Nanobody substitutions against a cyanobacterial DUF2642 protein

The target is a DUF2642 domain-containing protein from Cyanobacteriota, possibly a single domain of it. Its site is mostly β-strand, with hydrophobic side chains lying near several arginines.

Target sequence: MSAAQESARHPQLLDRLRHELGPEAQLVSVRQADSQRLRGVAVCAGRILSFVLEAEQNRLRTQPLFEVLEHRRLR

Starting nanobody: QVQLVESGGGSVQPGGSLRLSCVVSGYTISDLIMGWFRQVPGKGLEWVSGIDWEEGSTYYADSVKGRFTISQDNAKNTVYLQMNSLKPEDTAMYYCAALRFYDEDDDTDIYWGKGTQVTVSS

Co-folded model of the target and the binder:
Amino acid sequence: MSAAQESARHPQLLDRLRHELGPEAQLVSVRQADSQRLRGVAVCAGRILSFVLEAEQNRLRTQPLFEVLEHRRLR
Amino acid sequence: QVQLVESGGGSVQPGGSLRLSCVVSGYTISDLIMGWFRQVPGKGLEWVSGIDWEEGSTYYADSVKGRFTISQDNAKNTVYLQMNSLKPEDTAMYYCAALRFYDEDDDTDIYWGKGTQVTVSS
């Protein structure tokens, strides 16, 4: 499955990530965590982040995993 | 503790091919999201490709679509990146990464390999 096919499955997710993180955001992975939550990984402007989107509340949460600009790895 | 070891880098002419391997120890890769990233000295890290075995999904950055293929062999606990039609702009240190989701806390860890150099030059 390509990134274009994933965007077709979740058309509003990429738009939401780009709104929250910036226009260069890309989806790295997405999983249906349960009936109400999507989770996955995004990259944007030298940052690698995990995310959880809670569908009912329309709430996006992110956790930085790695920040390239400082040549550090977050755990 | 998850450990990742990349191999398969080297020097190649434009239009050539290389196959990178990443052997994982300390965890079963079918439970991880595996990915490849690359970095040119003095530049930021760029995501290249990812594979989520549980979802049966592969992902590629636009710059490598149609030229690179990610795959994994669960019996060997190894992920691969087949790189075809290589260009000078593909020159970089390539890093394997593993992302581990923790179901209870919505937490995610990322683990990195040491990297393997790919050089594409005429």
């Amino acid at each position: 499955m390509s990134a274009a096919q994933e965007s077709a499955r979740h058309p509003q997710l990429l738009d939401r990530l780009r709104h929250e993180l910036g226009p260069e955001a890309q989806l790295v992975s997405v999983r249906q965590a349960d009936s109400q939550r999507l989770r996955g990984v995004a990259v944007c402007a030298g940052r690698i982040l995990s995310f959880v989107l809670e569908a009912e509340q329309n709430r996006l949460r992110t956790q930085p995993l790695f920040e390239v600009l400082e040549h550090r790895r977050l755990r | 503790q998850v450990q990742l070891v990349e191999s398969g880098g080297g020097s190649v002419q434009p239009g050539g091919s290389l196959r990178l391997s990443c052997v994982v120890s300390g965890y079963t890769i079918s439970d991880l999201i595996m990915g490849w990233f690359r970095q040119v000295p003095g530049k930021g890290l760029e995501w290249v490709s990812g594979i989520d075995w549980e979802e049966g999904s592969t992902y590629y950055a636009d710059s490598v679509k149609g030229r690179f293929t990610i795959s994994q062999d669960n019996a060997k606990n190894t992920v691969y990146l087949q790189m075809n039609s290589l260009k000078p702009e593909d020159t970089a240190m390539y890093y394997c990464a593993a992302l581990r989701f923790y179901d209870e806390d919505d937490d995610t860890d990322i683990y990195w390999g040491k990297g393997t150099q790919v050089t594409v030059s005429s």

All structures here are modelled, and every verdict on binding comes from a computed assessment of the interface, not a measurement. Numbering is sequential along each chain, with no antibody scheme. Target residues are marked "target"; all others are the nanobody's. Each candidate is made from, and compared with, the best design so far, called the incumbent.

1. What does D52A/Y102S/T108S do? D52 in CDR2 forms a salt bridge with target R31. In CDR3, the Y102 backbone and T108 hydrogen-bond to target R39, and T108 also packs against target S50 and L65. Prediction: It ranks far worse, and no reliable pose emerges. Removing a charge pair while trimming T108 may be costly, but the effects cannot be separated.

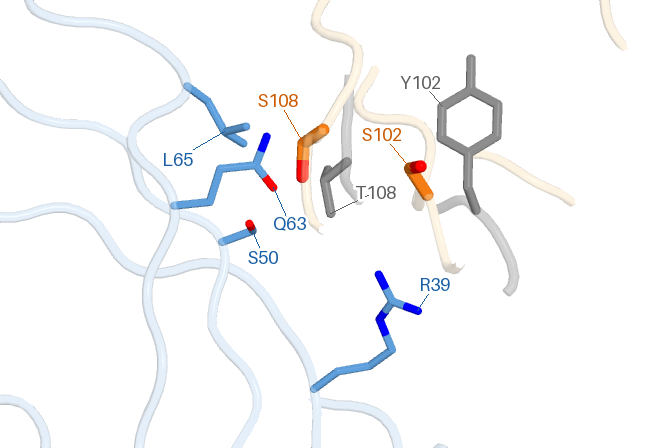
T108S and Y102S, laid onto the incumbent's pose near target R39, S50 and L65, with old side chains gray, new ones orange and target residues blue. These views use one predicted model apiece and draw its polar contacts as dashes; the text goes by what most predictions agree on, which may be fewer bonds.

2. How does Y59K/L99S fare? Y59 in CDR2 hydrogen-bonds to target E6 and lies against target V28 and S29, while L99 in CDR3 touches target V41. Prediction: The pair is predicted to weaken binding greatly. The model cannot place the nanobody confidently; a small polar serine probably covers the hydrophobic valine poorly.

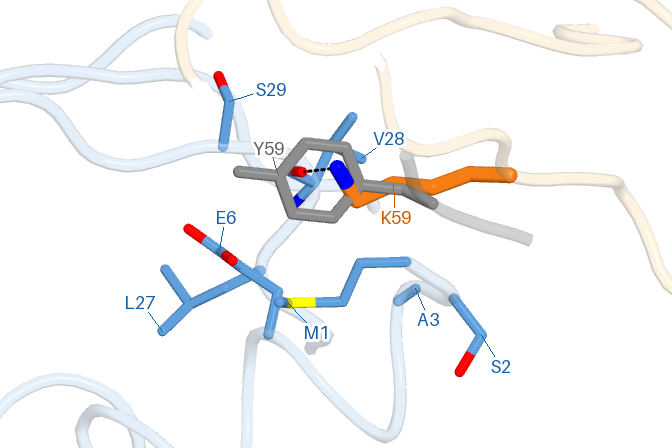
Y59K beside target E6, V28 and S29.

3. What about Y59N/F101D? Besides Y59, this replaces a CDR3 ring that rests on target R31, R39, G40 and V41. Prediction: Predicted affinity is lower, with an uncertain pose. Aspartate could complement the arginines, but perhaps not enough to offset losing both aromatic side chains.

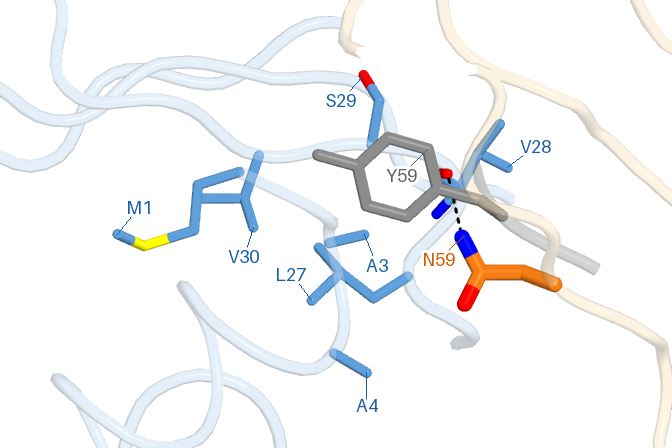
Y59N near target L27, V28 and S29.

4. What follows from Y59K/F101L/D106K? The same two rings are replaced, along with D106 in CDR3, which forms salt bridges with target R37, R39 and R61. Prediction: The set is predicted to be harmless, though no improvement. K59 packs on target V28 and hydrogen-bonds to its backbone, L101 touches target G40, and K106 keeps a backbone bond to target R39. D105 now pairs with target R61, possibly compensating for the charge reversal. That K59 is tolerated here casts suspicion on L99S in candidate 2.

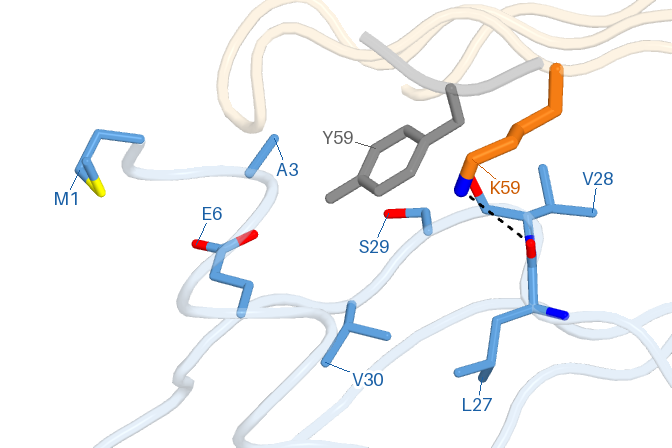
Y59K with target E6, V28 and S29.

5. Where does E55P/Y59N/I110Q rank? E55 in CDR2 leans on target R31, Y59 on target E6, V28 and S29, and I110 in CDR3 on target I48 and L65. Prediction: It ranks worse and lacks a dependable pose. Proline may constrain CDR2, and glutamine brings a polar group to a hydrophobic patch.

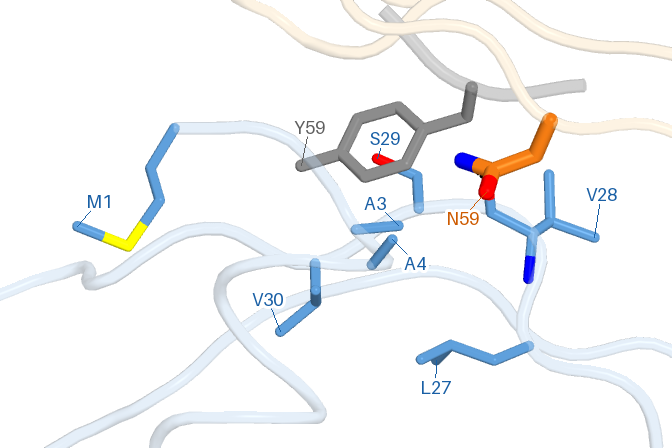
Y59N alongside target V28, S29 and V30.

6. What is the effect of T58N/L99G/T108H? T58 in CDR2 only grazes the target's N-terminus, L99 covers target V41, and T108 sits among target R39, S50 and L65. Prediction: Predicted affinity is much lower, and the binding geometry is unresolved. Glycine plausibly leaves a hole at 99, while histidine may fit poorly in threonine's place.

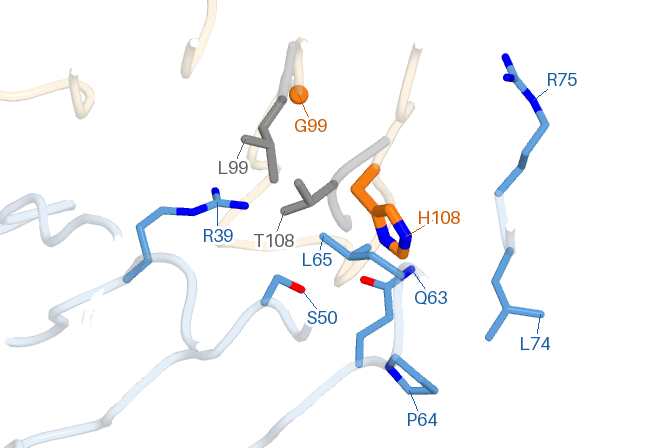
T108H and L99G on the incumbent's pose, with target R39, S50 and L65.

7. How does E55D/F101I/T108V compare? E55 and F101 both touch target R31, and T108 hydrogen-bonds to target R39. Prediction: These substitutions are predicted to diminish binding, with no trustworthy pose. Valine has threonine's shape without its hydroxyl, so lost hydrogen bonding is one possible cause.

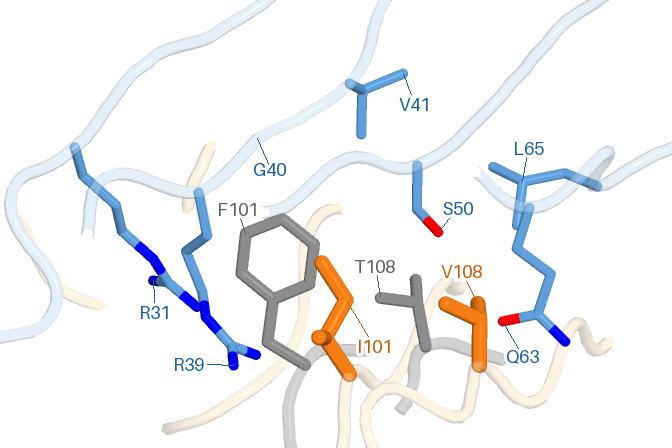
T108V and F101I among target R31, R39, V41 and S50.

8. What happens with Y59V/F101E? Y59 covers target V28 and S29, and F101 lies against target R31, R39, G40 and V41. Prediction: Predicted affinity is about the same, so the incumbent stays. V59 packs on target S2, A3 and V28, and E101 forms salt bridges with both arginines. Charge pairing seems able to stand in for ring packing in this setting.

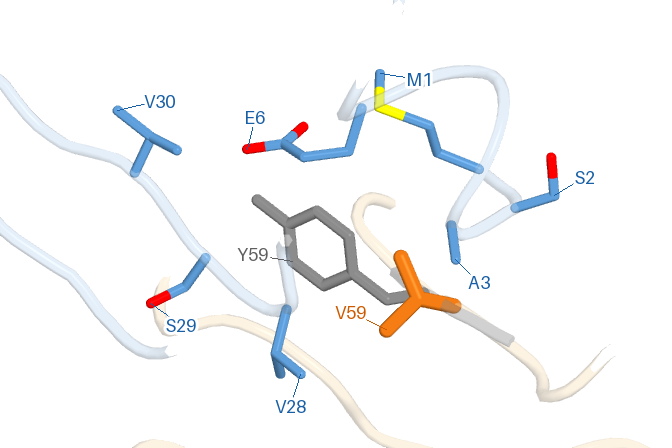
Y59V near target S2, A3 and V28.

9. What does T58N/I110L bring? T58 has only marginal contact, whereas I110 packs against target I48 and L65. Prediction: The pair is predicted to be harmful, and the pose is doubtful. The contacts do not explain why such mild changes matter.

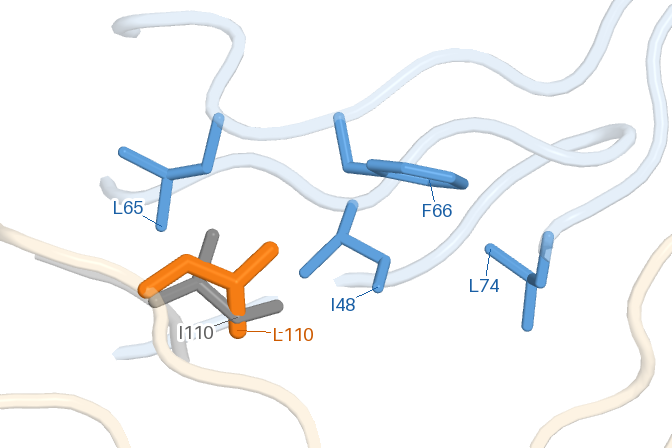
I110L by target I48, L65 and F66.

10. How does L99F/D109R perform? Both sites are in CDR3, where L99 touches target V41 and D109 has no lasting contact. Prediction: The pair is predicted to strengthen binding and becomes the incumbent. F99 spans target V41, I48 and L65, while R109 makes no steady contact. The larger ring probably fills this hydrophobic patch better, although neither substitution is tested alone. E55 and D107 also gain hydrogen bonds, to the target Q32 backbone and target Q63 respectively.

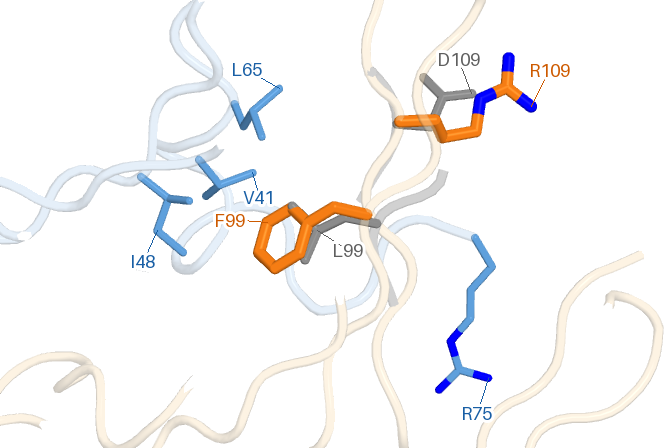
L99F and D109R, with target V41, I48 and L65.

11. What comes of L32T/S57D? L32 in CDR1 makes a backbone hydrogen bond to target R31; S57 in CDR2 has no steady partner in the incumbent. Prediction: The candidate ranks better, and both substitutions are carried forward. T32 keeps the backbone bond, D57 forms a salt bridge with target R9, and D52 gains a backbone bond to target S29. Engaging this loop arginine is a likely source of the gain.

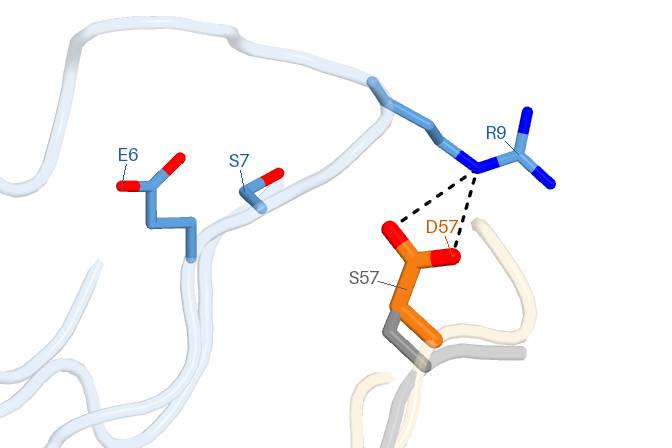
S57D near target E6, S7 and R9.

12. What does E54D/I110W change? E54 in CDR2 pairs with target R31, and I110 rests on target L65. Prediction: The change is predicted to weaken binding sharply. D54 retains the salt bridge and W110 still touches target L65, but the backbone bonds from T32 to target R31 and from D52 to target S29 disappear. The bulky indole may push the nanobody out of alignment.

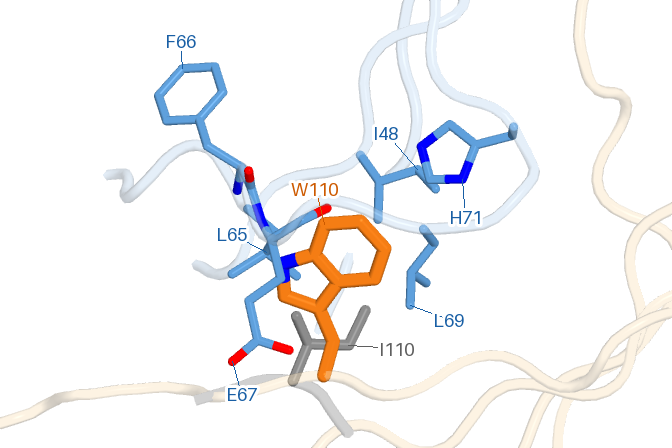
W110 in place of I110, beside target I48, L65 and F66.

13. How about E55D/F101E? E55 now contacts target R9, H10, R31 and Q32, while F101 still covers target R31, R39, G40 and V41. Prediction: It ranks far worse. The pose shifts, and D55 holds no steady contact, although E101 pairs with target R31 and R39. Since E101 is tolerated in candidate 8, the shorter reach of D55 is the likelier cause, though the background differs.

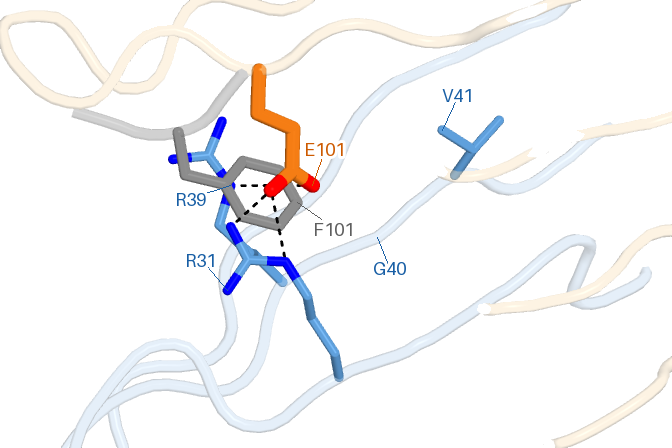
F101E with target R31, R39, G40 and V41.

14. What results from E54R/T58G/I110L? E54 forms a salt bridge with target R31, the T58 backbone bonds to target Q5, and I110 touches target L65. Prediction: The trio is predicted to boost binding and becomes the incumbent. R54 packs on target R31 despite their like charges and hydrogen-bonds to the target Q32 backbone, while D31 gains a salt bridge with target R31, perhaps easing the repulsion. G58 keeps its backbone bond, and L110 reaches target F66 as well as L65. Leucine's appearance in the poorer candidate 9 suggests that context matters.

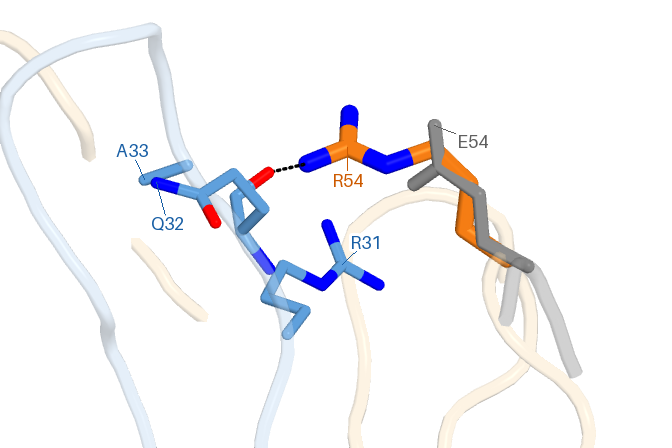
E54R next to target R31, Q32 and A33.

15. Where does D57L/F99V/F101W land? D57 pairs with target R9, F99 covers target V41, I48 and L65, and F101 touches target R31, R39 and G40. Prediction: Predicted affinity is far lower, and no convincing complex forms. Leucine cannot make the salt bridge, valine probably underfills the patch, and tryptophan may crowd the strand.

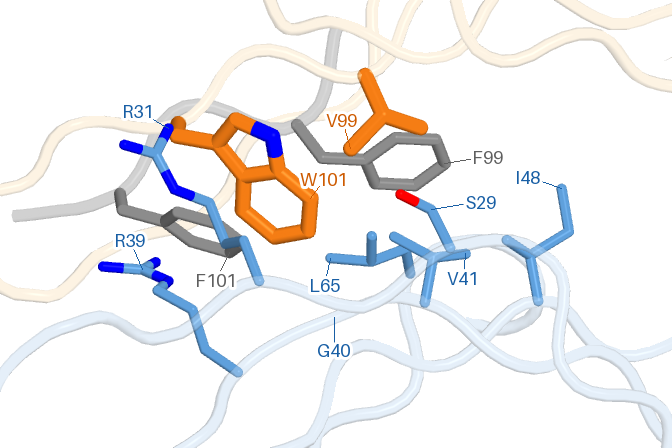
F101W and F99V among target R31, R39, V41 and I48.

16. What does R54E/F99L/D103E do? R54 touches target R31 and Q32, F99 occupies the hydrophobic patch, and D103 in CDR3 pairs with target R39. Prediction: The set is predicted to be very harmful. In a shifted pose, E54 and E103 merely brush their arginines, and L99 keeps target V41 and L65 but misses I48. Opposite charges apparently help only when well positioned.

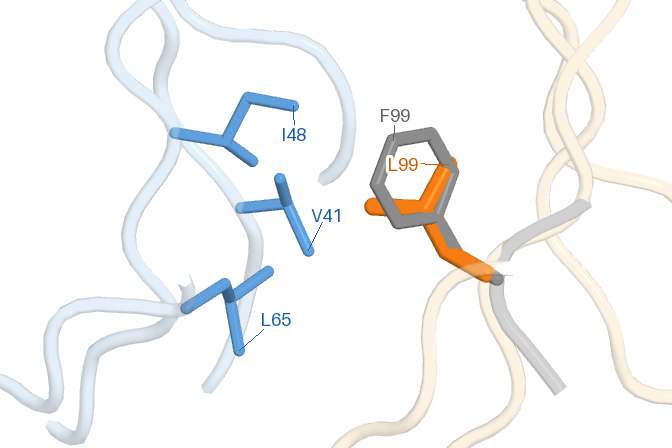
F99L with target V41, I48 and L65, the old nanobody laid onto the new pose.

17. How does T32L/W53P/D107T rank? T32 and the CDR2 residue W53 only skim target R31; D107 bonds to target Q63 and, through backbone, to target R39. Prediction: It ranks better and takes over as incumbent. The restored L32 makes a backbone bond to target R31, T107 keeps the one to target R39, and F101 regains target V41. P53 has no steady contact and might stiffen CDR2, but the contacts do not clearly explain the gain.

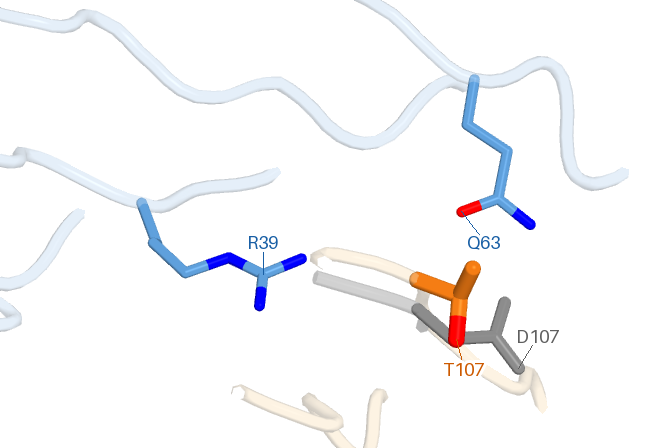
D107T beside target R39 and Q63.

18. What is the effect of F99I/D106W? F99 spans target V41, I48 and L65, and D106 pairs with target R37, R39 and R61. Prediction: The pair is predicted to diminish binding substantially. The pose moves, I99 misses target I48, and W106 packs on target A33, R37, R39 and V52 without salt bridges. Because K106 is tolerated in candidate 4, lost charge alone is an incomplete explanation; tryptophan's bulk or poorer packing at 99 may contribute.

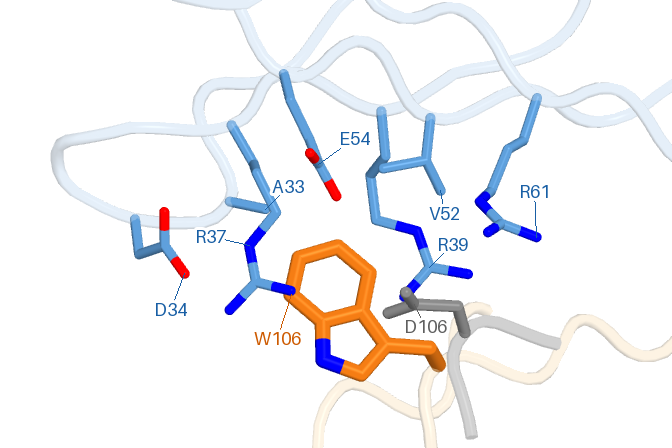
D106W among target R37, R39, V52 and R61.

The overall best is candidate 17, which has a confidently modelled interface and far higher predicted affinity than the start. It carries W53P/E54R/S57D/T58G/L99F/D107T/D109R/I110L.

Final nanobody: QVQLVESGGGSVQPGGSLRLSCVVSGYTISDLIMGWFRQVPGKGLEWVSGIDPREGDGYYADSVKGRFTISQDNAKNTVYLQMNSLKPEDTAMYYCAAFRFYDEDDTTRLYWGKGTQVTVSS

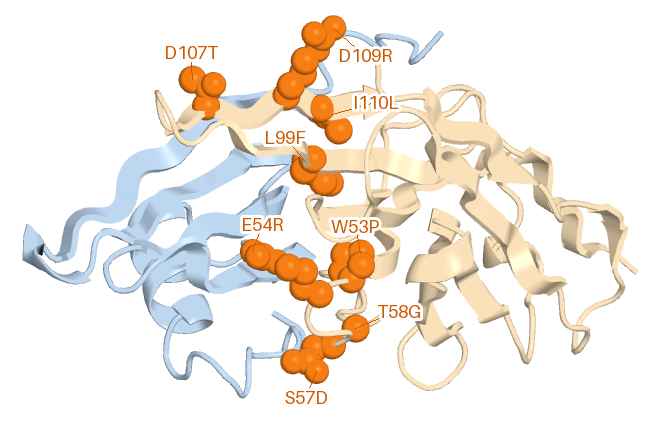
The final complex, with the target pale blue, the nanobody pale orange and side chains that differ from the start as orange spheres.

The predictions favor a binder that covers the target's hydrophobic face and meets the surrounding arginines with well-placed acids. Phenylalanine at 99 bridges target V41, I48 and L65, with leucine at 110 and framework residues F37, L45, W47 and W112 extending the cover across target V28, V43 and F66. D52 pairs with target R31, E55 and D57 with target R9, D103 with target R39, and D106 with target R37, R39 and R61. T108 supplies both hydrogen bonds and packing, and backbone bonds to target S29, R31 and R39 appear to align the loops. Positions 59 and 101 tolerate some alternatives, though the best design keeps their rings.

The predictions disfavor smaller or polar residues at 99, shortening E55, replacing T108, and tryptophan at 101, 106 or 110. Each warning rests on substitutions made in combination, so the whole pattern is a safer guide than any single position.